The surface that this minibinder covers is a largely hydrophobic stretch of β-sheet, with an exposed edge strand and a short helix alongside. It belongs to the DNA/RNA nuclease SfsA from a Candidatus Bathyarchaeota archaeon. All structures and binding outcomes here come from a prediction model rather than from measurement.

Target sequence: MEEELINGLVGYRIIRENIRPGGSNVRLDFLLVDDGNSLYLEVKSVTHVVDGFALFPDAPTLRGKRQLLEMLKLLKDGFEAGLMFSVQRPDATYIKPNCDVDPGFANLLWVSVEKGLKIFTLKAAFAPQKNAVIIWPNEPPFSLQ

Starting binder, 63 residues: MRRAREYLEHIEPRREGGRVAYPIPIEDLPEFFRALEEEIRREGRSLSSILFALLINYLRRRR

A model of the two together, with the target as the first chain:
Amino acid sequence: MEEELINGLVGYRIIRENIRPGGSNVRLDFLLVDDGNSLYLEVKSVTHVVDGFALFPDAPTLRGKRQLLEMLKLLKDGFEAGLMFSVQRPDATYIKPNCDVDPGFANLLWVSVEKGLKIFTLKAAFAPQKNAVIIWPNEPPFSLQ
Amino acid sequence: MRRAREYLEHIEPRREGGRVAYPIPIEDLPEFFRALEEEIRREGRSLSSILFALLINYLRRRR
């Protein structure tokens, strides 16, 4: 059985970290490649959970909006781009934008997904009873609503 | 322990029903968390970006 831990990233490898695409003033976390496909990826940690909903951001985020705008330019230029929400709360059952805190980010994210931005998720926690860091790939599910 | 990421890269993870577990011996826990906190503070990296890189590198090594 093929090991597909993160849906949509099978075969990709990291070739750069903390990269400024095309000399831009915006940094993204990773550049990944798979056979001539280049994917720019930003990873956002999410620790704010209300009633099982992980919400990003927990405060207005100019940096997050600038990163989304840069990723839209990359998509227009024929690259792939993605945003990963890494949810650090095991009690989260969904991840969605925090429209109350930053409606501008939420709207820009919606536009970005419409233009082809890929969304990835993982959940992670330290489990003291097992003395282990546990990762749940592809959790929680992402919702624009 | 120099860097938490390098420490985890030498641990063989276990697959448990769609989850991935990195076991850390009890004797290593205090230094592991100290190294992790320092790495996050010094380099501005998140735990999330460290964990993502670990998963991608694990998949590549297993090919």
């Amino acid at each position: 059985m093929e090991e597909e831990l993160i849906n949509g990233l099978v075969g990709y490898r990291i070739i750069r970290e903390n990269i400024r695409p095309g000399g831009s003033n915006v940094r993204l976390d990773f550049l990944l490649v798979d056979d001539g496909n280049s994917l720019y990826l930003e990873v956002k940690s999410v620790t704010h959970v209300v009633d099982g909903f992980a919400l990003f951001p927990d405060a207005p985020t100019l940096r997050g909006k600038r990163q989304l705008l840069e990723m839209l330019k990359l998509l227009k230029d024929g690259f792939e781009a993605g945003l990963m929400f890494s949810v650090q709360r095991p009690d989260a059952t969904y991840i969605k934008p925090n429209c109350d805190v930053d409606p501008g980010f939420a709207n820009l994210l919606w536009v970005s997904v419409e233009k082809g931005l890929k969304i990835f998720t993982l959940k992670a926690a330290f489990a003291p009873q097992k003395n282990a860091v546990i990762i749940w790939p592809n959790e929680p599910p992402f919702s624009l609503q | 322990m120099r860097r938490a990421r390098e420490y985890l890269e030498h641990i063989e993870p276990r697959r448990e029903g769609g989850r991935v577990a990195y076991p850390i011996p009890i004797e290593d826990l205090p230094e592991f968390f100290r190294a992790l906190e320092e790495e996050i503070r010094r380099e501005g990296r998140s735990l999330s970006s460290i964990l993502f890189a670990l998963l991608i590198n694990y998949l590549r090594r297993r090919r």

The binder has three helices and two strands. Each trial mutates the baseline, the best design so far, so mutated residues are always the binder's.

## Trial 1: V20, I24, L47

What comes of V20->A, I24->L and L47->K? V20 in strand 2 and the loop residue I24 make backbone hydrogen bonds with target I135 and N131, while L47 in helix 3 grazes target Q88. The variant is predicted to bind much worse, and its position on the target is uncertain. Backbone bonds need no particular side chain, so altered packing or the new charge may be responsible.

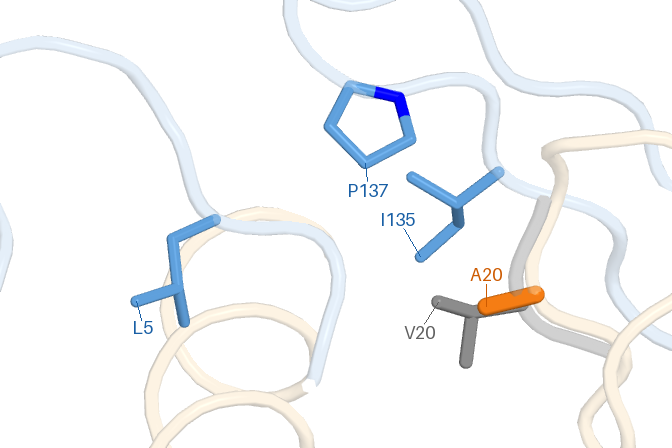
V20->A near target L5, I135 and P137, with the old side chain gray, the new one orange and target residues blue. Only one of the repeated predictions is pictured each time, with dashes for its possible hydrogen bonds; the text goes by what most predictions agree on, which may be fewer bonds.

## Trial 2: R19, S48, L51

How does the binder respond to R19->Q, S48->W and L51->V? R19 in strand 2 lies against target I134 and W136, near the like charge of K130. In helix 3, S48 hydrogen-bonds to target S45, S86 and Q88, and L51 touches target V133 and I135. Predicted affinity decreases, and no reliable placement emerges. Tryptophan may be too bulky for the polar site around the serine.

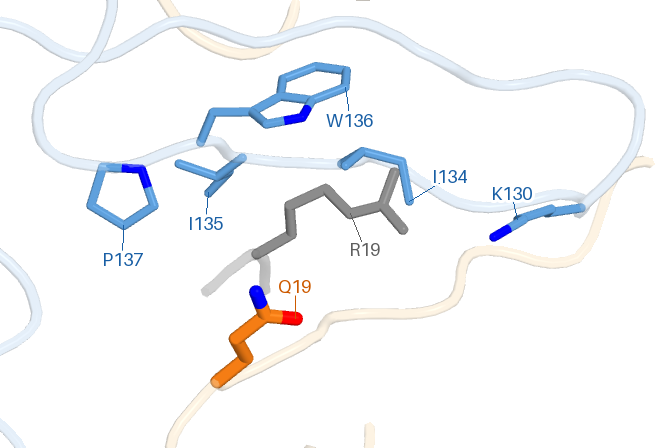
R19->Q overlaid on the baseline pose, near target K130, I134 and W136.

## Trial 3: A21, I26, F52

What do A21->K, I26->V and F52->Y do? A21 brushes the target's edge strand, I26 in helix 2 meets target N131, and F52 in helix 3 nestles among target I6, L9, I14, F30, L32, L41 and M84. This design is predicted to bind worse, with its pose in doubt. Burying a hydroxyl in that greasy pocket could be costly, though the mutation is not tested alone.

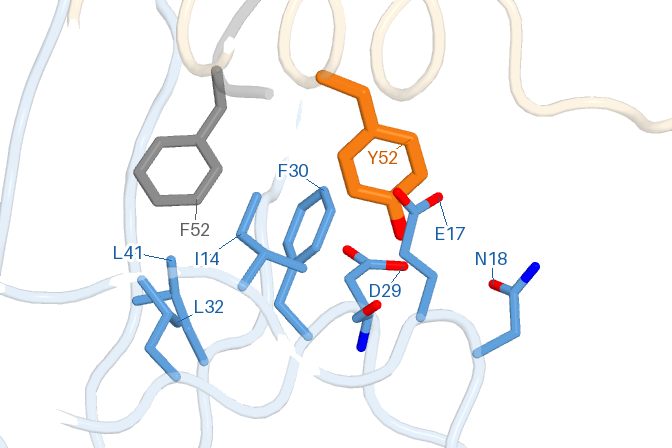
F52->Y overlaid on the baseline pose, near target I14, F30, L32 and L41.

## Trial 4: R5, F33, R60

Where do R5->S, F33->L and R60->E lead? R5 in helix 1 forms a salt bridge with target E17, F33 in helix 2 touches target F126, and R60 in helix 3 lies along target R13. Predicted affinity decreases sharply, and the binder cannot be placed with confidence. Serine cannot make the salt bridge and leucine lacks the aromatic ring, either of which might matter.

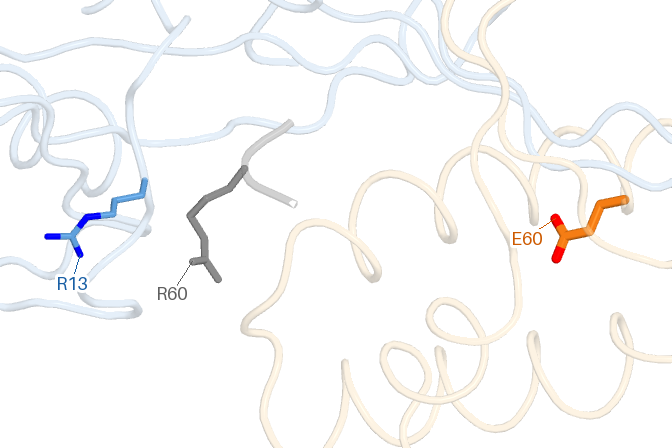
R60->E overlaid on the baseline pose, beside target R13.

## Trial 5: L47, F52, Y58

How does helix 3 take L47->A, F52->G and Y58->F? L47 skims target Q88, F52 fills the hydrophobic pocket, and Y58 rests on target L5. The result is predicted to bind far worse and has no dependable pose. Glycine is the likeliest cause, since it would empty the pocket and loosen the helix.

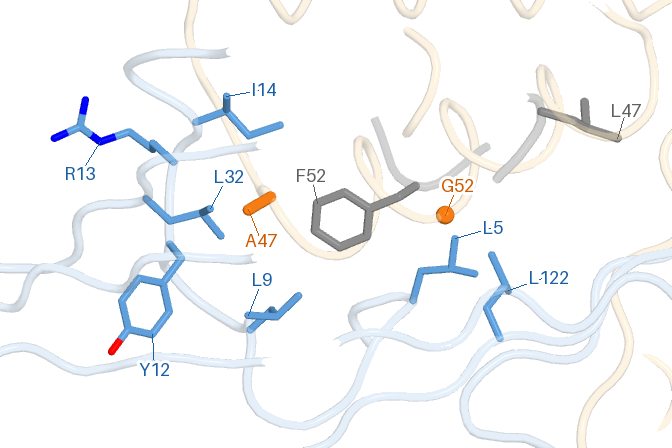
F52->G and L47->A, with target L9, I14, L32 and L122.

## Trial 6: Y22, L47, A53

What follows from Y22->Q, L47->V and A53->L? Y22 in strand 2 bonds through its backbone to target V133 and touches I135. L47 is at the fringe of target Q88, and A53 in helix 3 sits against target F30. A large decrease in predicted affinity follows, with the binding mode unresolved. Glutamine gives up a ring, and leucine may crowd a spot where alanine fits.

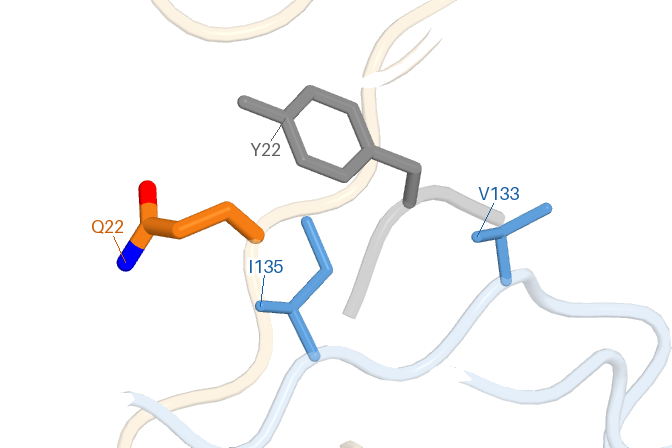
Y22->Q overlaid on the baseline pose, near target V133 and I135.

## Trial 7: E16, Y22, L59

What happens with E16->R, Y22->R and L59->P? E16 in strand 1 forms a salt bridge with target K130, Y22 pairs with the target's edge strand, and L59 in helix 3 contacts target E3 and L5. The binder is predicted to bind much worse, in no trustworthy orientation. Charge reversal could repel target K130, and proline probably disrupts the helix.

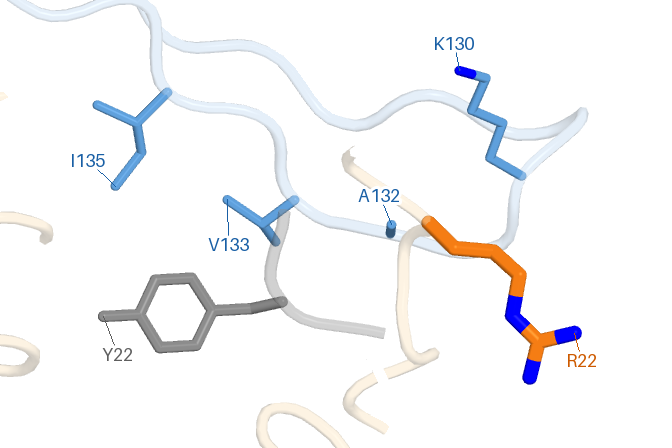
Y22->R overlaid on the baseline pose, near target K130, V133 and I135.

## Trial 8: R15, I24, S49

What is the effect of R15->E, I24->K and S49->A? R15 in strand 1 touches target L5, I24 makes its backbone bond to target N131, and S49 in helix 3 meets target F30. Predicted affinity decreases steeply, leaving the pose unclear. Lysine may unsettle the loop where a hydrophobic residue sat, but the causes cannot be separated.

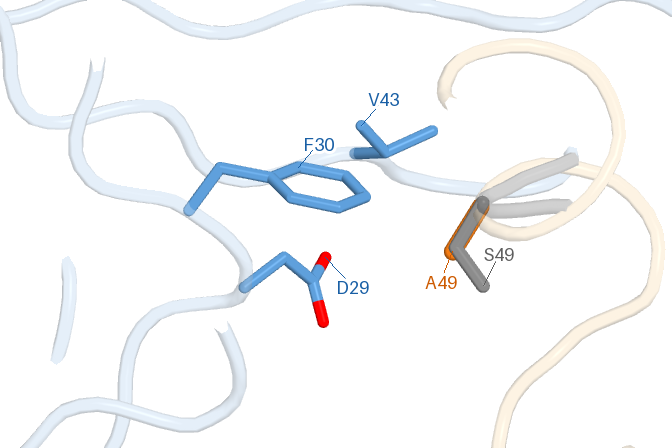
S49->A near target D29, F30 and V43.

## Trial 9: E12, I56, R60

How do E12->N, I56->M and R60->E fare? The loop residue E12 has no lasting target contact, I56 in helix 3 touches target L9 and I14, and R60 flanks target R13. Predicted affinity is about unchanged, so the starting design remains the baseline. M56 trades target L9 for Y12, and E60 still lies along target R13. This suggests that R60->E alone does not explain trial 4.

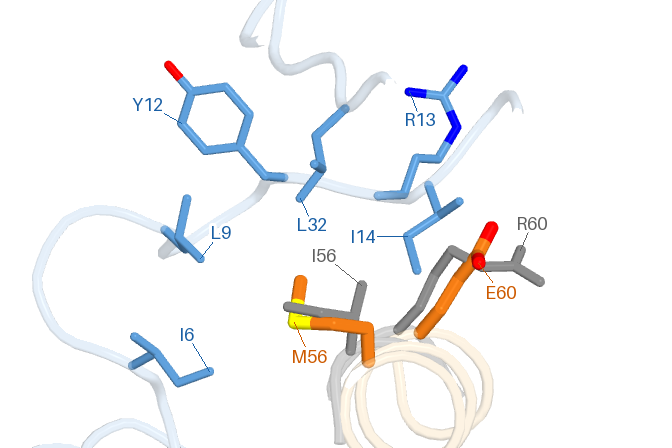
I56->M and R60->E, with target L9, Y12, R13 and I14.

## Trial 10: Y22, L29, R62

What results from Y22->F, L29->I and R62->V? Y22 sits by target V133 and I135, L29 in helix 2 touches target F126, and R62 in helix 3 only skims target E3. The design is predicted to bind about as well as the baseline and is not kept. F22 preserves the tyrosine's contacts, so the hydroxyl seems dispensable. I29 adds target N131, while V62 has no steady partner.

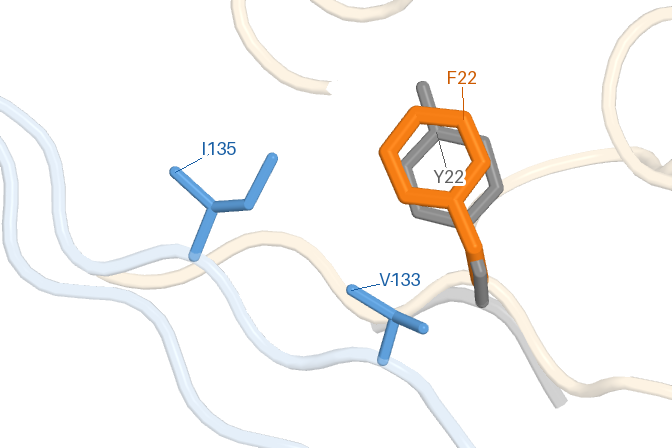
Y22->F beside target V133 and I135.

## Trial 11: R45, L55, R60

What do R45->E, L55->F and R60->E bring? The loop residue R45 forms a salt bridge with target E17, L55 in helix 3 touches target I6 and I135, and R60 borders target R13. Predicted affinity holds level, and the baseline stays. The salt bridge disappears, but F55 additionally reaches target E4 and P137. A loss and a gain may cancel, or neither may matter much.

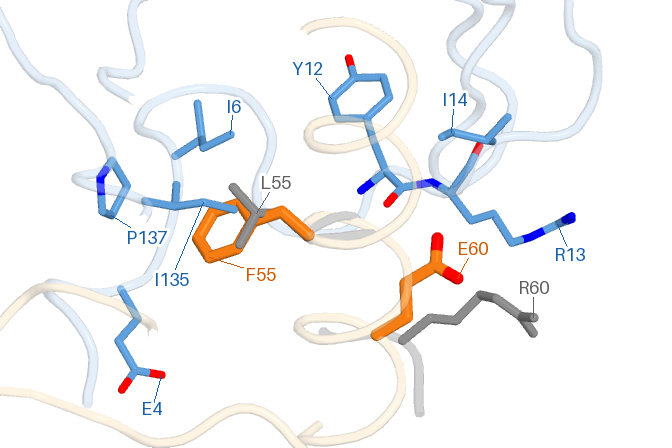
L55->F and R60->E, with target E4, I6, R13, I135 and P137.

## Trial 12: R15, Y22, I56

How do R15->E, Y22->F and I56->M work together? The original residues contact target L5, the edge strand, and target L9 and I14, respectively. Predicted affinity scarcely moves, so none is carried forward. E15 only grazes target L5, F22 keeps the strand pairing, and M56 again reaches target Y12. With R15->E tolerated here, suspicion for trial 8 shifts toward I24->K or S49->A.

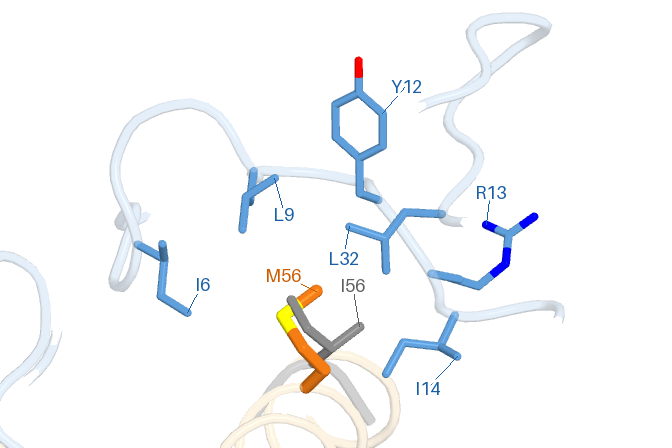
I56->M near target L9, Y12 and I14.

## Trial 13: G18, S48, L51

What comes of G18->D, S48->D and L51->Y? G18, in the loop between the strands, brushes target P137. S48 hydrogen-bonds to target S45, S86 and Q88, and L51 touches target V133 and I135. The variant is predicted to bind far better and becomes the baseline.

D48 keeps those hydrogen bonds and fits more closely against target S86. Y51 spans target A124 and V133, binder L54 now meets target I135, and D18 makes only light contacts. A carboxylate may accept hydrogen bonds more strongly than serine, and a ring may cover the sheet better than leucine, but no mutation can be credited alone.

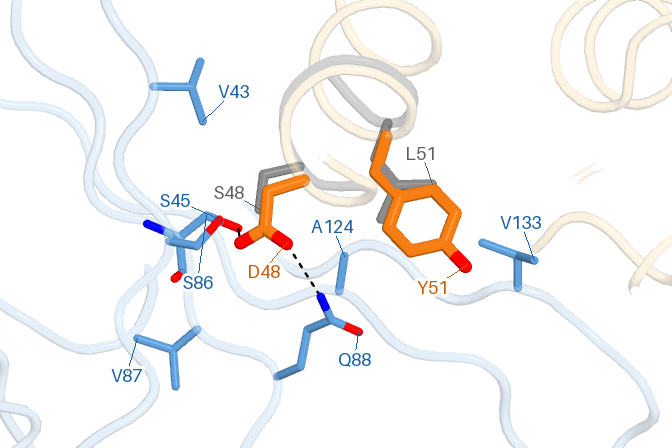
S48->D and L51->Y, with target S45, S86, Q88, A124 and V133.

## Trial 14: R15, D18, L47

Where do R15->F, D18->Y and L47->N take the design? R15 touches target L5, D18 hovers near target L5 and the edge strand, and L47 now rests against target Q88. Predicted affinity decreases greatly, and the pose becomes unreliable. Tyrosine may suit a tight turn less than glycine or aspartate, and asparagine removes a nonpolar side chain from helix 3.

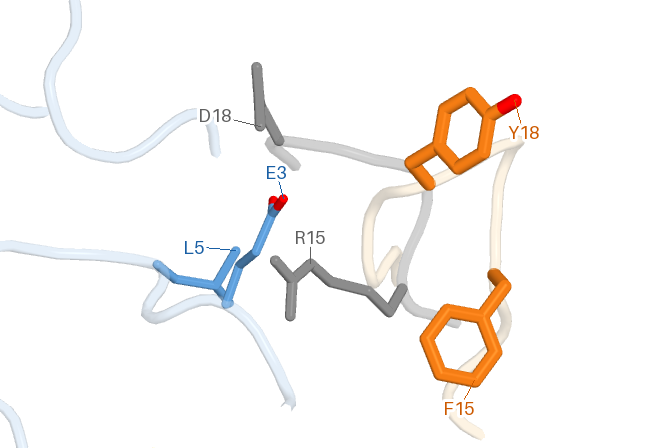
R15->F and D18->Y overlaid on the baseline pose, near target E3 and L5.

## Trial 15: R15, V20, L47

And what about R15->Y, V20->R and L47->F? R15 contacts target L5, V20 pairs with the backbone of target I135, and L47 adjoins target Q88. This combination is predicted to bind much worse, with no convincing placement. A long, charged arginine may fit poorly beside the paired strands, or phenylalanine may crowd the start of helix 3.

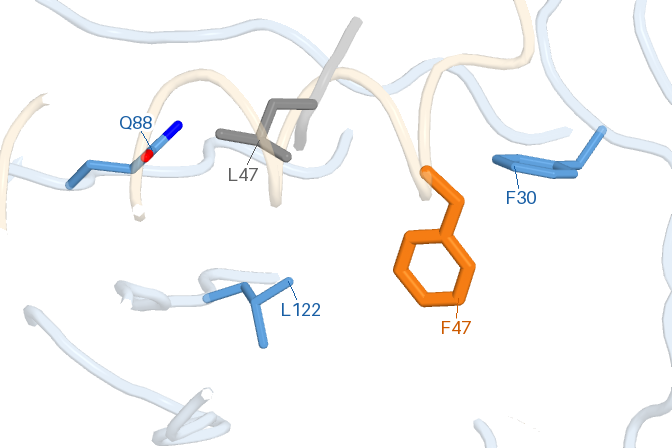
L47->F overlaid on the baseline pose, near target F30, Q88 and L122.

## Trial 16: V20, F33, I56

What do V20->A, F33->Y and I56->T change? V20 bonds to target I135, F33 touches target F126, and I56 covers target L9, I14 and L32. Predicted affinity decreases substantially, and the binder shifts. A20 keeps the backbone bond and Y33 keeps target F126, but of the isoleucine's partners T56 retains only I14. A smaller, polar residue probably covers this hydrophobic patch poorly.

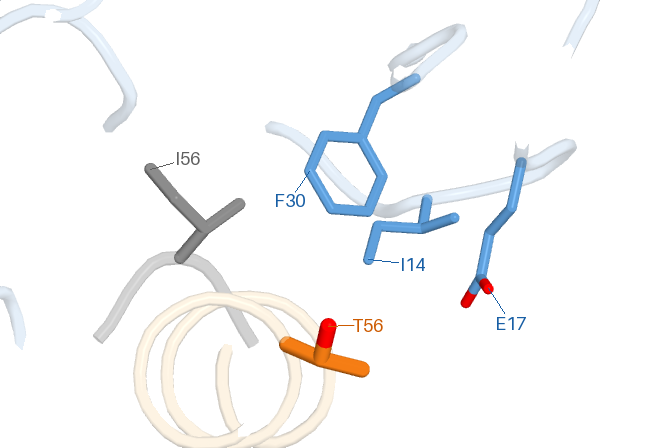
I56->T near target I14, E17 and F30, with the old binder overlaid on the new pose.

## Trial 17: H10, R15, A21

What follows from H10->E, R15->E and A21->I? H10 in helix 1 has no steady partner, R15 touches target L5, and A21 skims target V133 and I134. The variant is predicted to bind much as before, and the baseline stands. I21 settles against target I134, while E15 leaves target L5 and binder E16 loses its salt bridge to target K130. These small changes may balance.

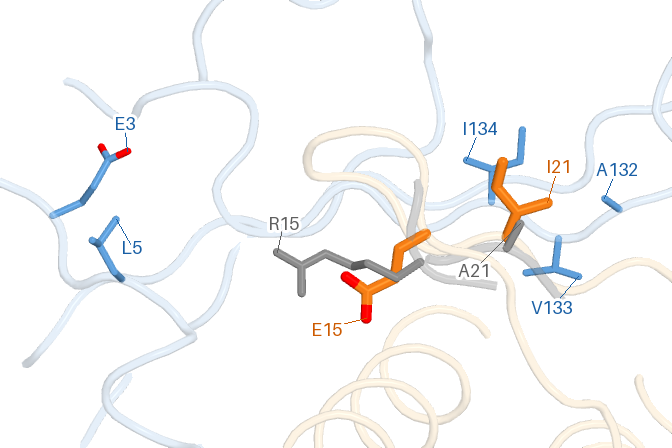
A21->I and R15->E, with target L5, V133 and I134.

## Trial 18: P23, A53, L55

How do P23->D, A53->I and L55->G play out? P23 in strand 2 brushes target N131 and A132, A53 meets target F30, and L55 lies against target I6, I135 and P137. The design is predicted to bind far worse and adopts a different pose. D23 forms a salt bridge with target K130, but positions 53 and 55 lose their former partners. Crowding at 53 and a cavity at 55 could both dislodge the helix.

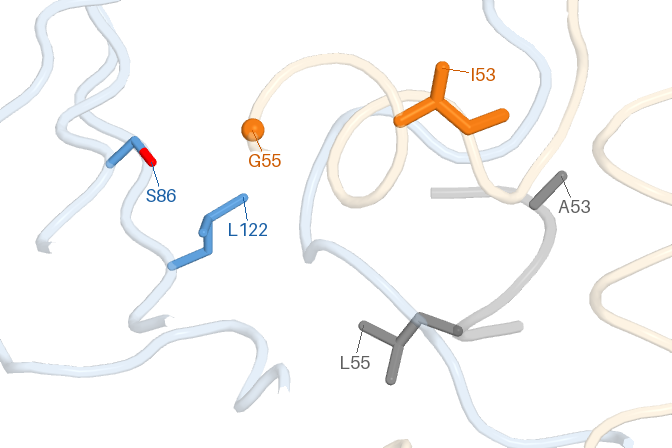
L55->G and A53->I, with target S86 and L122 and the old binder overlaid on the new pose.

## Trial 19: A21, L55, I56

What is the effect of A21->V, L55->Y and I56->M? A21 lightly touches target V133 and I134, L55 contacts target I6, I135 and P137, and I56 covers target L9, I14 and L32. Predicted affinity increases, and all three are kept.

V21 rests on target I134, Y55 keeps the leucine's partners with a broader surface, and M56 touches target L9, Y12 and I14. Fuller hydrophobic coverage is a plausible reason. Similar substitutions appeared in earlier trials with little predicted effect, so the gain may depend on the combination.

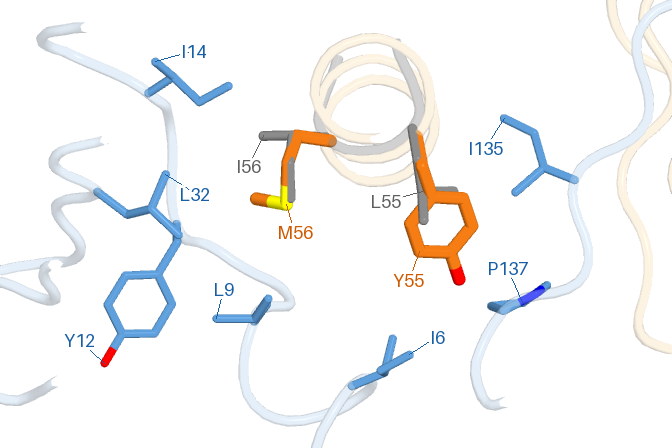
L55->Y and I56->M, with target I6, L9, Y12, I14, I135 and P137.

## What this target wants

The best design overall comes from trial 19 and carries G18->D, A21->V, S48->D, L51->Y, L55->Y and I56->M. It is predicted to bind far better than the start, with a confidently modelled interface.

Final sequence: MRRAREYLEHIEPRREGDRVVYPIPIEDLPEFFRALEEEIRREGRSLDSIYFALYMNYLRRRR

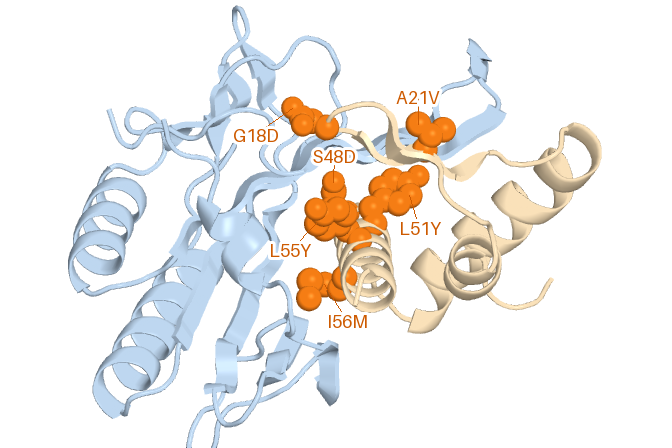
The final complex, with the target pale blue, the binder pale orange and side chains that differ from the start as orange spheres.

The predictions favor a binder that pairs backbone to backbone with target I135, V133 and N131 through positions 20, 22 and 24. Nonpolar side chains suit this stretch, with an aromatic ring at 22. Binder L29 and F33 cover target F126 nearby.

Along helix 3, the favored pattern is a small hydrogen-bonding residue at 48, aspartate in the best design, facing target S45, S86 and Q88. Phenylalanine at 52 fills the hydrophobic pocket, tyrosines at 51 and 55 and methionine at 56 cover the surrounding surface, and position 53 stays small against target F30. Charge appears more negotiable at 15, 45 and 60.

The predictions disfavor designs with glycine or proline in helix 3, tryptophan at 48, threonine at 56, or positive charges at 20, 22 and 24. Every design that replaces L47 or F52 is also predicted to bind worse. Because mutations always come in groups, these cautions are inferences rather than isolated effects.